# Interface mutations in a minibinder against a DUF302 protein

The target is a DUF302 domain-containing protein from Actinomycetota, or possibly one domain of it: MRALALVAACLVAATAASSARADGDPASDYLLVQRVFVPAEGALAASQQQALQKAVASANKSGFAIRVAVIYSSYDLGSVTVLWKKPQTYARFLGAELSFVYKQRLLVVMPNGFGFNWPKHPSTSEYAALAKVPLKRGTAGLIESATAAVQALSKSG

The starting binder is an 87-residue minibinder with three helices: DDDDDIEEKIKEIIKLRKALIYALKKLQPEGGTDDPEEIAAIYSLIIELRKKINSLKISIFGSSGGESNFEAFINIMEDVADDDDDD

This is the structural model for those sequences.
């Protein structure tokens, strides 16, 4: 049963490689059926990825619905690379792409900052909470920052 | 004309994404299919849908897209998603 979810994730990655340099937005497809997107080219940060998965699962279990996209480079944005280093705009864009199946909190993490989207809700308090979260460098650091951001957002509610 | 062309492309993306959502759900453990021939057909469909969606996104955002095109995309997508919930 879990093999079908892994197959869907592998299929998204495989089809991204098959297009003629015009790959899709991998996070937009992955997050239709999963809660956390971390790109494969990001590195082998297994413990940090596991911690992020647990933080997101814990938040959701407590009623704080949230999904997370971690973006390491413009390559991770596929066809919308113009949104590189624009995490707020990308969060709104990605949130709209998910809106047919998911209308709750979306956190985007890029090396230059956080983006947040929650349809029909102002995000002022969320961005205030995110401003206090340290943004660490490197692949593992960015994932750790995502975990800290999820925890900060769920506590500030 | 240009605004109409962009809106029509966005509406086509919506149609294709709805088909993509359906196809991905057929691969999920709960409620999905175990039939190998159906799984293979779904993989082929997903590949085709992603190619079409990506081509439309490039047309809207890749070479001539501005922040107004992203704003139009967001507004139209959210409006349609709201209409589906209400109806």
């Amino acid at each position: 049963m879990r093999a079908l979810a892994l197959v869907a994730a592998c299929l998204v990655a495989a089809t991204a490689a098959s297009s003629a340099r015009a790959d899709g937005d991998p996070a937009s497809d992955y997050l239709l059926v999963q809660r956390v997107f971390v790109p494969a080219e990001g590195a082998l940060a297994a413990s940090q990825q596991q911690a992020l998965q647990k933080a997101v699962a814990s938040a959701n279990k407590s009623g704080f619905a949230i999904r997370v996209a971690v973006i390491y480079s413009s390559y991770d944005l596929g066809s919308v690379t113009v949104l590189w280093k624009k995490p707020q705009t990308y969060a709104r864009f990605l949130g709209a792409e998910l809106s047919f199946v998911y209308k709750q909190r979306l956190l985007v993490v890029m090396p230059n900052g956080f983006g947040f989207n929650w349809p029909k809700h102002p995000s002022t308090s969320e961005y205030a909470a995110l401003a206090k979260v340290p943004l660490k460098r490197g692949t593992a650091g960015l994932i750790e920052s995502a975990t800290a951001a999820v925890q900060a957002l769920s506590k500030s509610g | 004309d240009d605004d109409d062309d962009i809106e029509e492309k966005i509406k086509e993306i919506i149609k294709l994404r709805k088909a993509l959502i359906y196809a991905l759900k057929k691969l999920q453990p709960e409620g999905g299919t175990d039939d190998p021939e159906e799984i293979a057909a779904i993989y082929s469909l997903i590949i085709e849908l992603r190619k079409k969606i990506n081509s439309l996104k490039i047309s809207i955002f890749g070479s001539s897209g501005g922040e107004s095109n992203f704003e139009a995309f967001i507004n139209i997508m959210e409006d349609v998603a709201d209409d589906d919930d209400d109806d």

The site combines a hydrophobic surface, including target L32, F93, A96, F100 and V101, with the acidic target residues D29 and E97 and the basic target residues R92, K103 and K120. Binder helix 1 lies against target L32 and F100, helix 2 passes the target loop around G24, and helix 3 runs from target F93 toward K103.

All structures and binding effects described here are predictions, and none has been measured. Each design is compared with the baseline, the best sequence up to that point. Residues belong to the binder unless identified as the target's.

## 1. E71D+F73I

E71D+F73I, in helix 3, ranks worse than the starting sequence, which remains the baseline. The shorter D71 keeps the salt bridge to target R92, but I73 loses the packing of F73 against target F93 and E97. Loss of the ring is the likelier cause, although the mutations are not separated.

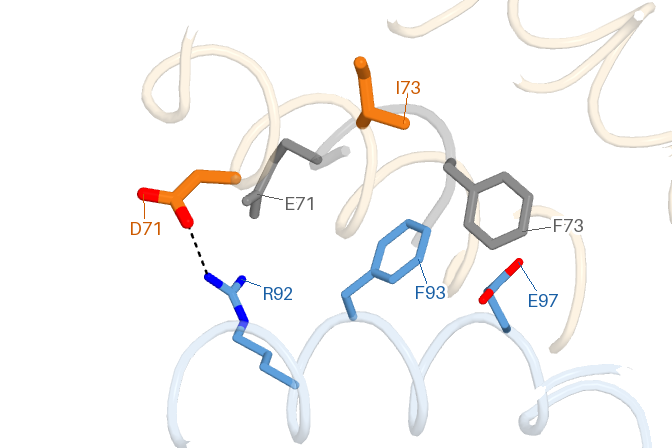
E71D+F73I beside target R92, F93 and E97, with old side chains in gray, new ones in orange and target residues in blue. Here and below, any dashes link polar atoms that lie close in one sampled model; the text counts only contacts that most of the models share.

## 2. I14V+R17K

I14V+R17K leaves predicted binding about unchanged and is not adopted. In helix 1, V14 still meets target F100. K17 preserves the salt bridges to target D29 and E97, though not arginine's hydrogen bond to the latter's backbone. Lysine thus appears to be an adequate partner for this acidic patch.

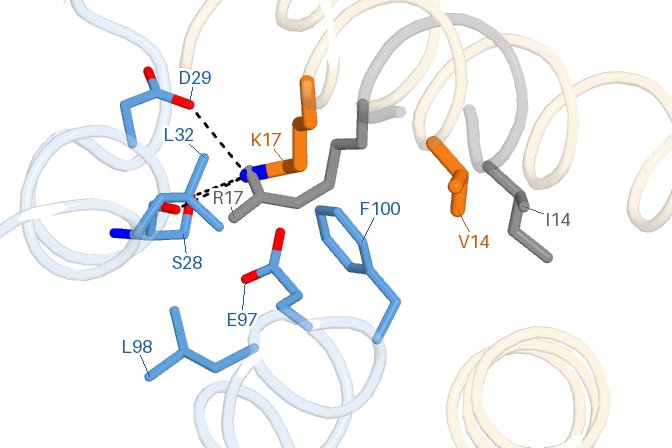
I14V+R17K with target S28, D29, L32, E97 and F100.

## 3. Y43Q+F73L

Y43Q+F73L is predicted to weaken binding, so the baseline stands. In helix 2, glutamine gives up tyrosine's contact with target L11. L73 still reaches target F93 but no longer target E97. Each mutation removes a broad aromatic surface, and either could account for the decline.

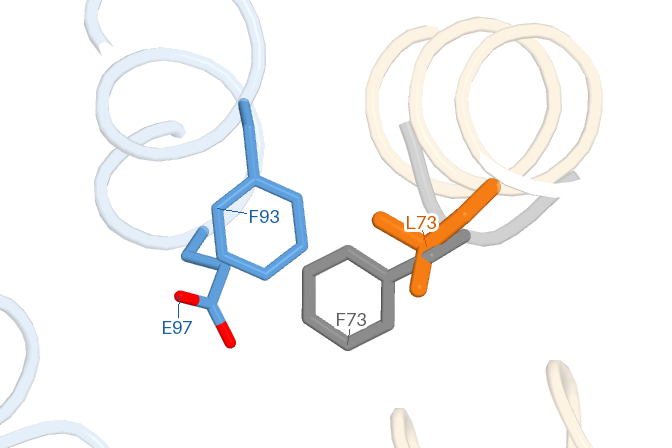
F73L near target F93 and E97.

## 4. R50K+K57H+I74V

With R50K+K57H+I74V, the design ranks better and becomes the baseline. K50 retains the salt bridge to target D29, while the smaller V74 only grazes the target helix on which isoleucine rested.

The largest change in contacts is in helix 2. K57 formed a salt bridge with target E97, whereas H57 hydrogen-bonds to target S79 and E97 and lies against target S79, V80 and F93. A ring that can both pack and hydrogen-bond plausibly suits this mixed surface, but the gain belongs to the three mutations together.

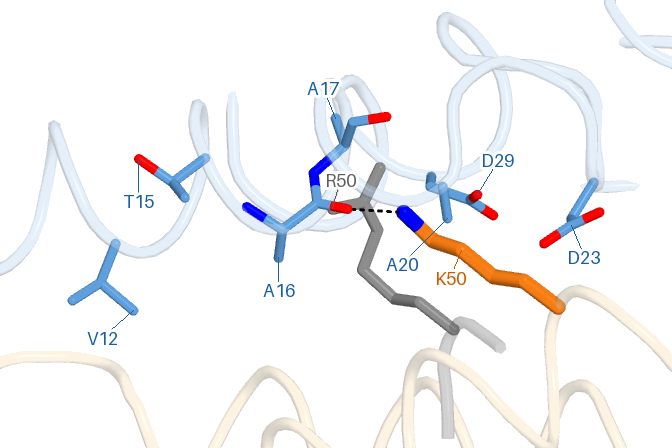
R50K with target V12, T15, D23 and D29 among the residues shown.

## 5. I21A+D84F

I21A+D84F ranks far worse and is discarded. I21 in helix 1 spans target L32 and V101, whereas alanine touches target L32 and F100. At the end of helix 3, F84 settles against target F100, which aspartate hardly reached, and I14 loses its contact there. An underfilled space at position 21 or competition from the new ring could explain the result.

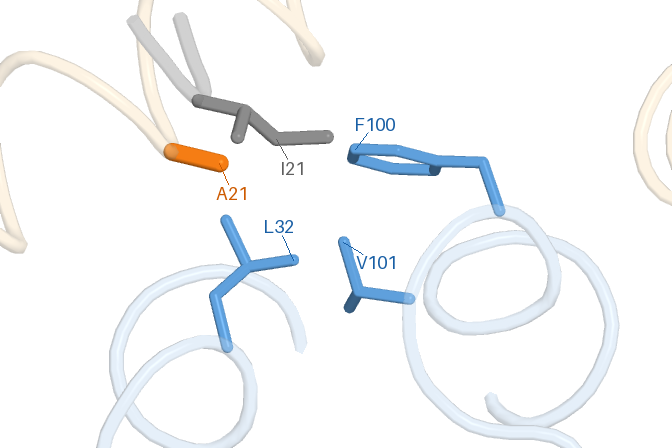
I21A beside target L32, F100 and V101.

## 6. R17S+A81E+D82K

R17S+A81E+D82K is predicted to weaken binding greatly and is rejected. Short, neutral serine loses arginine's salt bridges to target D29 and E97 and its hydrogen bonds to the target backbone. In helix 3, E81 pairs with target K103 but sacrifices alanine's packing against target S99 and F100, while the charge reversal at position 82 removes the salt bridge to target K120. The binder shifts on the site, perhaps through these combined losses.

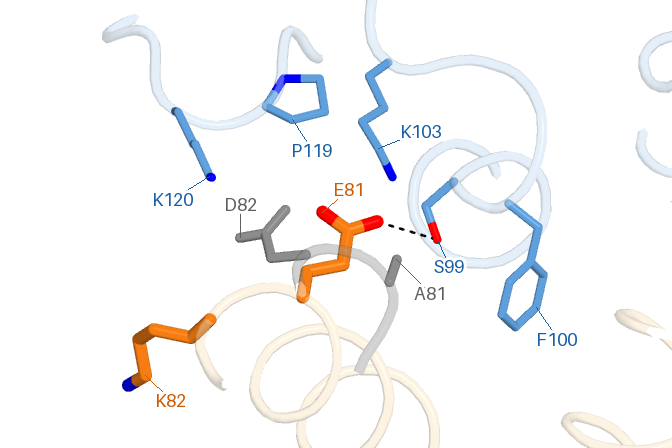
A81E+D82K with target S99, F100, K103 and K120.

## 7. F70L+F73L

The F70L+F73L design ranks worse, leaving the baseline in place. Both leucines still meet target F93, but position 70 loses target R92, and position 73 loses target A96 and E97. Hydrophobic character alone apparently cannot replace the reach of both rings at once.

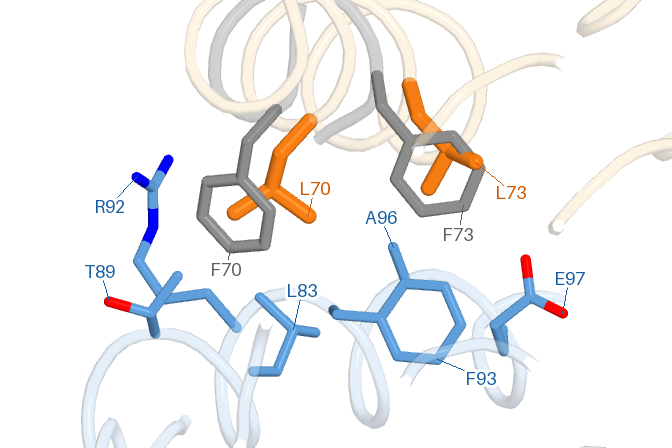
F70L+F73L alongside target T89, R92, F93, A96 and E97.

## 8. R17Y+F73M+A81M

R17Y+F73M+A81M ranks far worse and is not retained. The binder cannot be placed reliably, so its new contacts are unknown. The mutations remove the charge facing target D29 and E97, replace the ring against target F93, and enlarge a small residue beside target S99 and F100. Any of these could contribute.

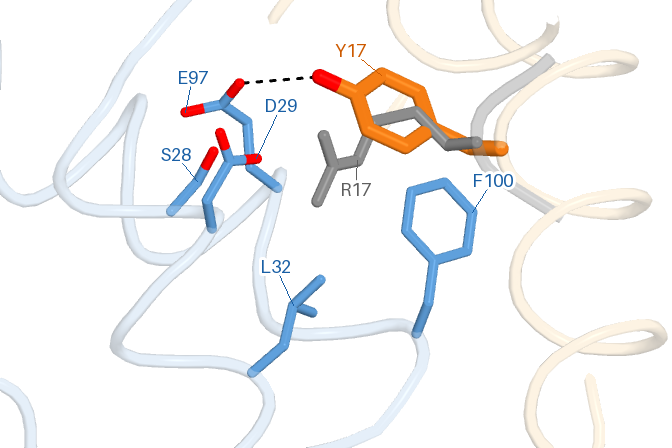
R17Y with target S28, D29, L32, E97 and F100.

## 9. R17Q+F73I

For R17Q+F73I, predicted binding is much weaker, and the baseline holds. Again the binder's position is too uncertain to interpret. Glutamine can donate hydrogen bonds but cannot balance the charge of target D29 and E97, and isoleucine at position 73 already failed to hold contact in design 1. The two deficits may add up.

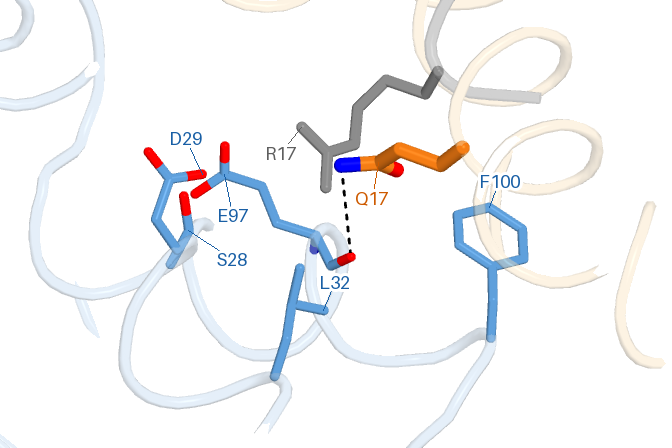
R17Q shown with target S28, D29, E97 and their neighbours.

## 10. I21E+E71R

I21E+E71R ranks far worse and is set aside. Glutamate brings a charge against hydrophobic target L32, F100 and V101, where shedding its water is probably costly. In helix 3, R71 replaces a salt bridge to target R92 with a close approach of like charges. Either mismatch could drive the accompanying shift in the binder's position.

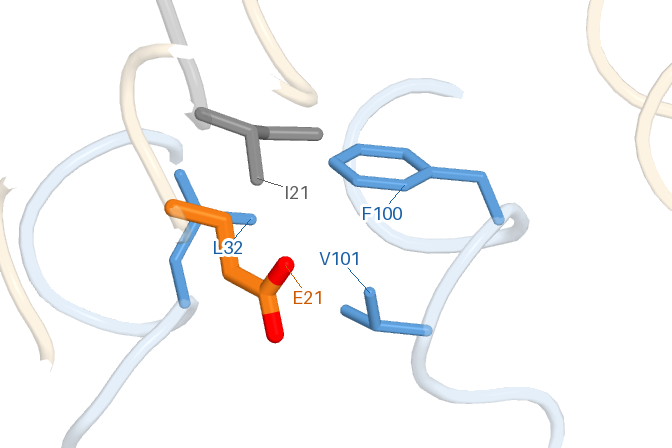
I21E near target L32, F100 and V101.

## 11. L24E+V80I

L24E+V80I is predicted to weaken binding sharply, and neither mutation is kept. Position 24 in helix 1 leaves target L32 and only brushes target V33, while I80 in helix 3 loses valine's contact with target F100. The binder moves, and R17 loses its hydrogen bonds to the target backbone. A charge facing a nonpolar patch is a plausible cause, though the bulkier I80 may share responsibility.

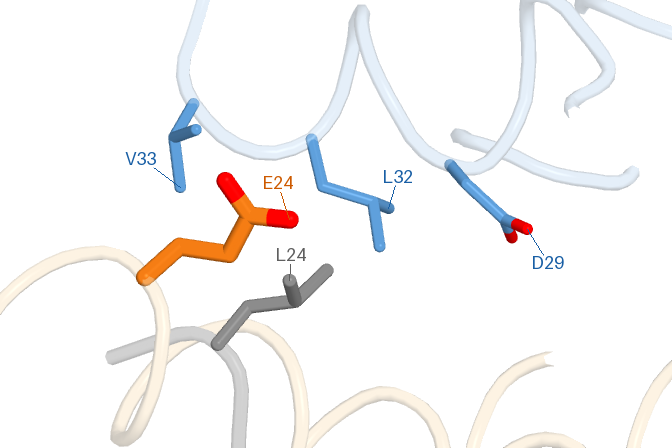
L24E beside target D29, L32 and V33.

## 12. N54G+F70L

N54G+F70L ranks better and is carried forward as the baseline. In helix 2, glycine gives up asparagine's hydrogen bond to target S79 and most of its packing against the target loops. L70 keeps target T89 and F93 but releases target R92.

Meanwhile, I58 gains contact with target S79, V74 with target R92, and L24 with target V33. Removing the side chain at position 54 may let the helices settle more favorably. This remains an inference, since F70L had a different partner in design 7 and neither mutation is tested alone.

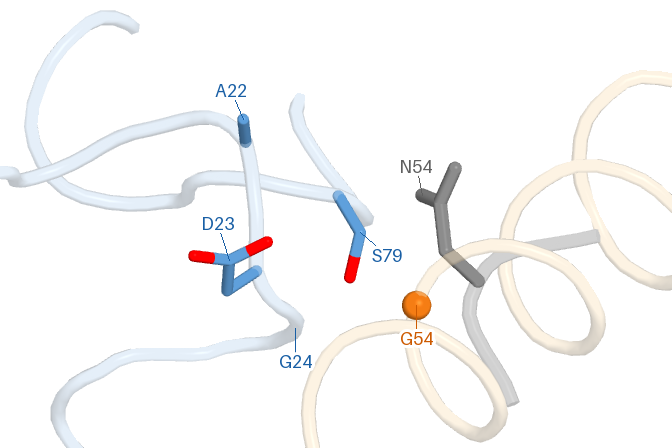
N54G with target A22, D23, G24 and S79.

## 13. D34W+K51N+H57T

D34W+K51N+H57T ranks far worse than the new baseline and is dropped. Loop position 34 and helix 2 position 51 make only marginal contact before and after. T57, however, loses histidine's hydrogen bonds to target S79 and E97 and its packing against target F93, and R17 loses its salt bridge to target E97. These changes point to H57T as the likeliest cause.

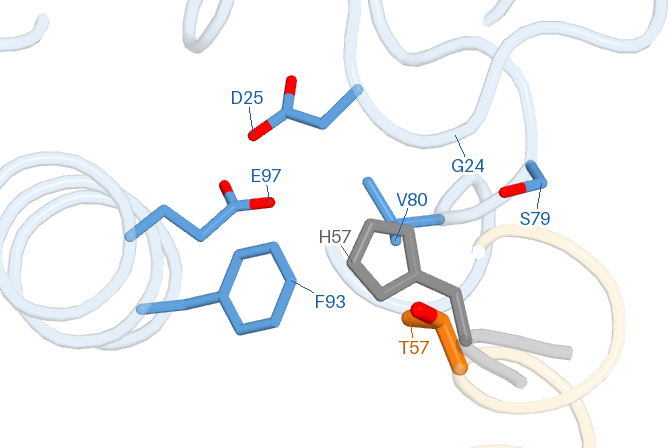
H57T with target S79, V80, F93 and E97 among the residues shown.

## 14. R17L+L45E

Binding is predicted to weaken with R17L+L45E, so the baseline is unchanged. Leucine rests against target E97 and F100 but cannot reproduce arginine's salt bridges or hydrogen bonds. Position 45 in helix 2 has no lasting target contact in either form, which suggests that the loss arises mainly at position 17.

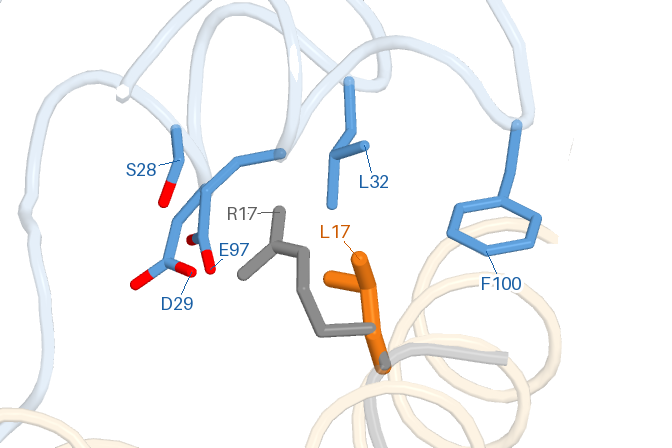
R17L near target S28, D29, L32, E97 and F100.

## 15. Y43Q+I53K

Y43Q+I53K ranks worse and is not adopted. Q43 keeps only a trace of tyrosine's contact with target L11. Further along helix 2, K53 forms a salt bridge to target E97, where isoleucine had no regular partner. The new ion pair either fails to offset the lost packing or carries a cost of its own.

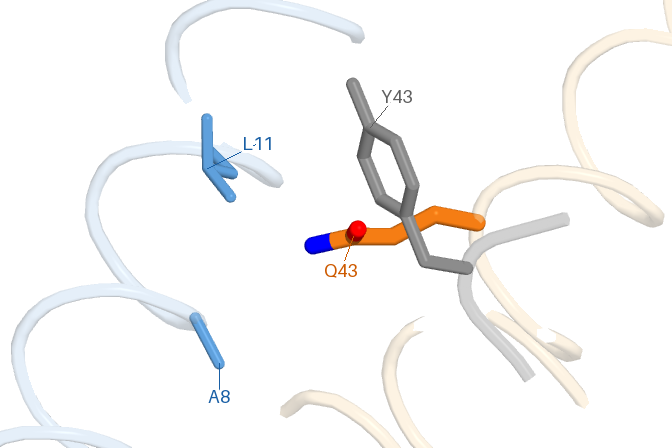
Y43Q beside target A8 and L11.

## 16. D4E+S44A+I53K

The D4E+S44A+I53K design also ranks worse, and the baseline stays. Positions 4 and 44 do not engage the target before or after. K53 gains salt bridges to target D29 and E97 and a hydrogen bond to target S28, so the contacts do not explain the decline. One possibility is that lysine crowds a patch already served by R17.

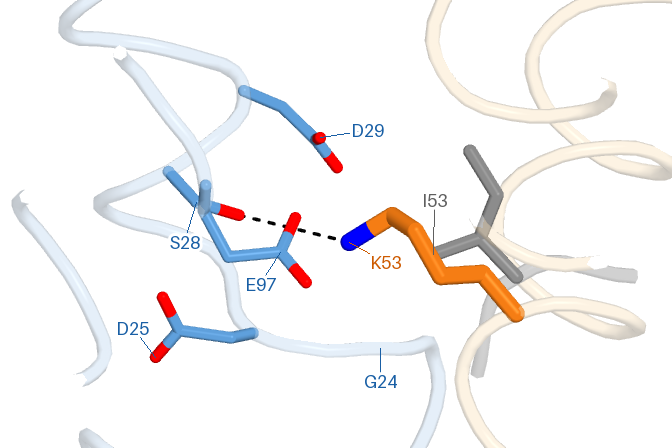
I53K with target G24, D25, S28, D29 and E97.

## 17. K18D+K51S

K18D+K51S is predicted to weaken binding and is rejected. In helix 1, K18 lies against target F100, probably through its long aliphatic stem, and the short aspartate loses this contact. Position 51 merely trades a glancing contact with target D23 for one with target A22. Lost packing or the binder's more negative charge may be responsible.

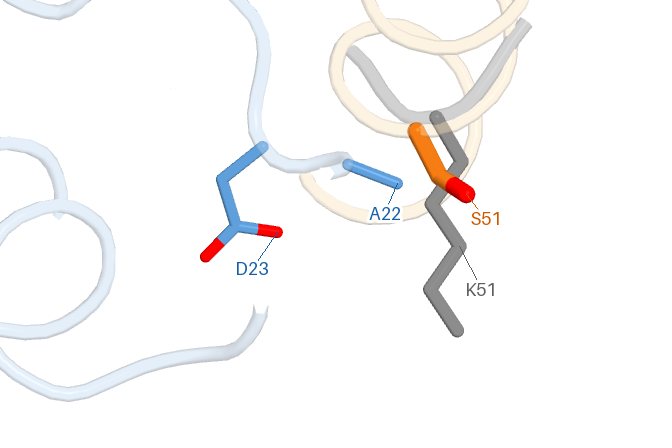
K51S near target A22 and D23.

## 18. M77F+D85N

M77F+D85N ranks about level with the baseline and is not carried forward. In helix 3, F77 keeps methionine's contacts with target A96 and F100 and adds target E97. In the terminal loop, N85 just reaches target K103, whereas D85 had no stable partner. Position 77 seems to accommodate a ring without clear benefit.

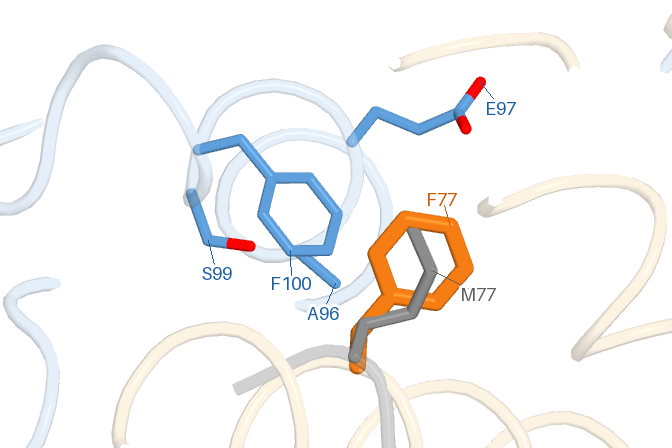
M77F alongside target A96, E97, S99 and F100.

## The final design and what the predictions favor

Design 12 is the best overall. It carries R50K+N54G+K57H+F70L+I74V, ranks better than the starting binder and has a confidently predicted interface.

Its sequence is: DDDDDIEEKIKEIIKLRKALIYALKKLQPEGGTDDPEEIAAIYSLIIELKKKIGSLHISIFGSSGGESNLEAFVNIMEDVADDDDDD

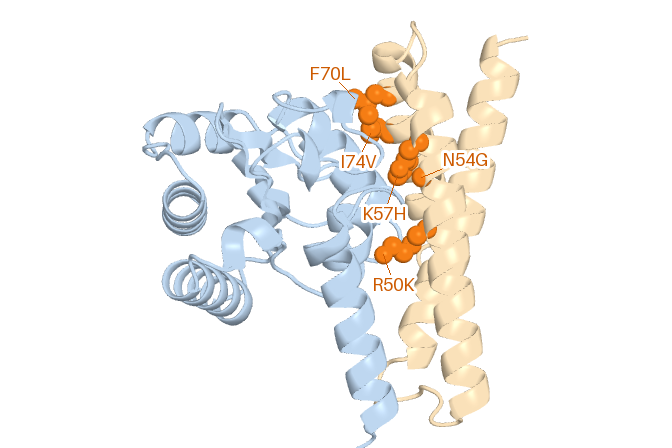
The final complex, with the target in pale blue, the binder in pale orange and side chains that differ from the start as orange spheres.

Because every design combines mutations, preferences at single positions are inferred. Around target D29 and E97, the predictions favor a long, positive side chain at position 17, either arginine or lysine, and a histidine at position 57 that also reaches target S79 and F93. Against target L32 they favor substantial aliphatic residues, I21 and L24. Aromatic F73 appears to suit target F93, as Y43 does target L11, while target F100 is covered by I14, K18, M77, V80 and the small A81. Acidic residues on helix 3 complement the target's basic rim.

Smaller side chains are accommodated at positions 54, 70 and 74 in the combinations retained. The predictions disfavor designs that remove the charge at position 17, the ring at 57 or 73, or the bulk at 21. They also disfavor those that put acids at 18, 21 or 24, reverse the charge at 71 or 82, or add a lysine at 53, even though it forms new salt bridges.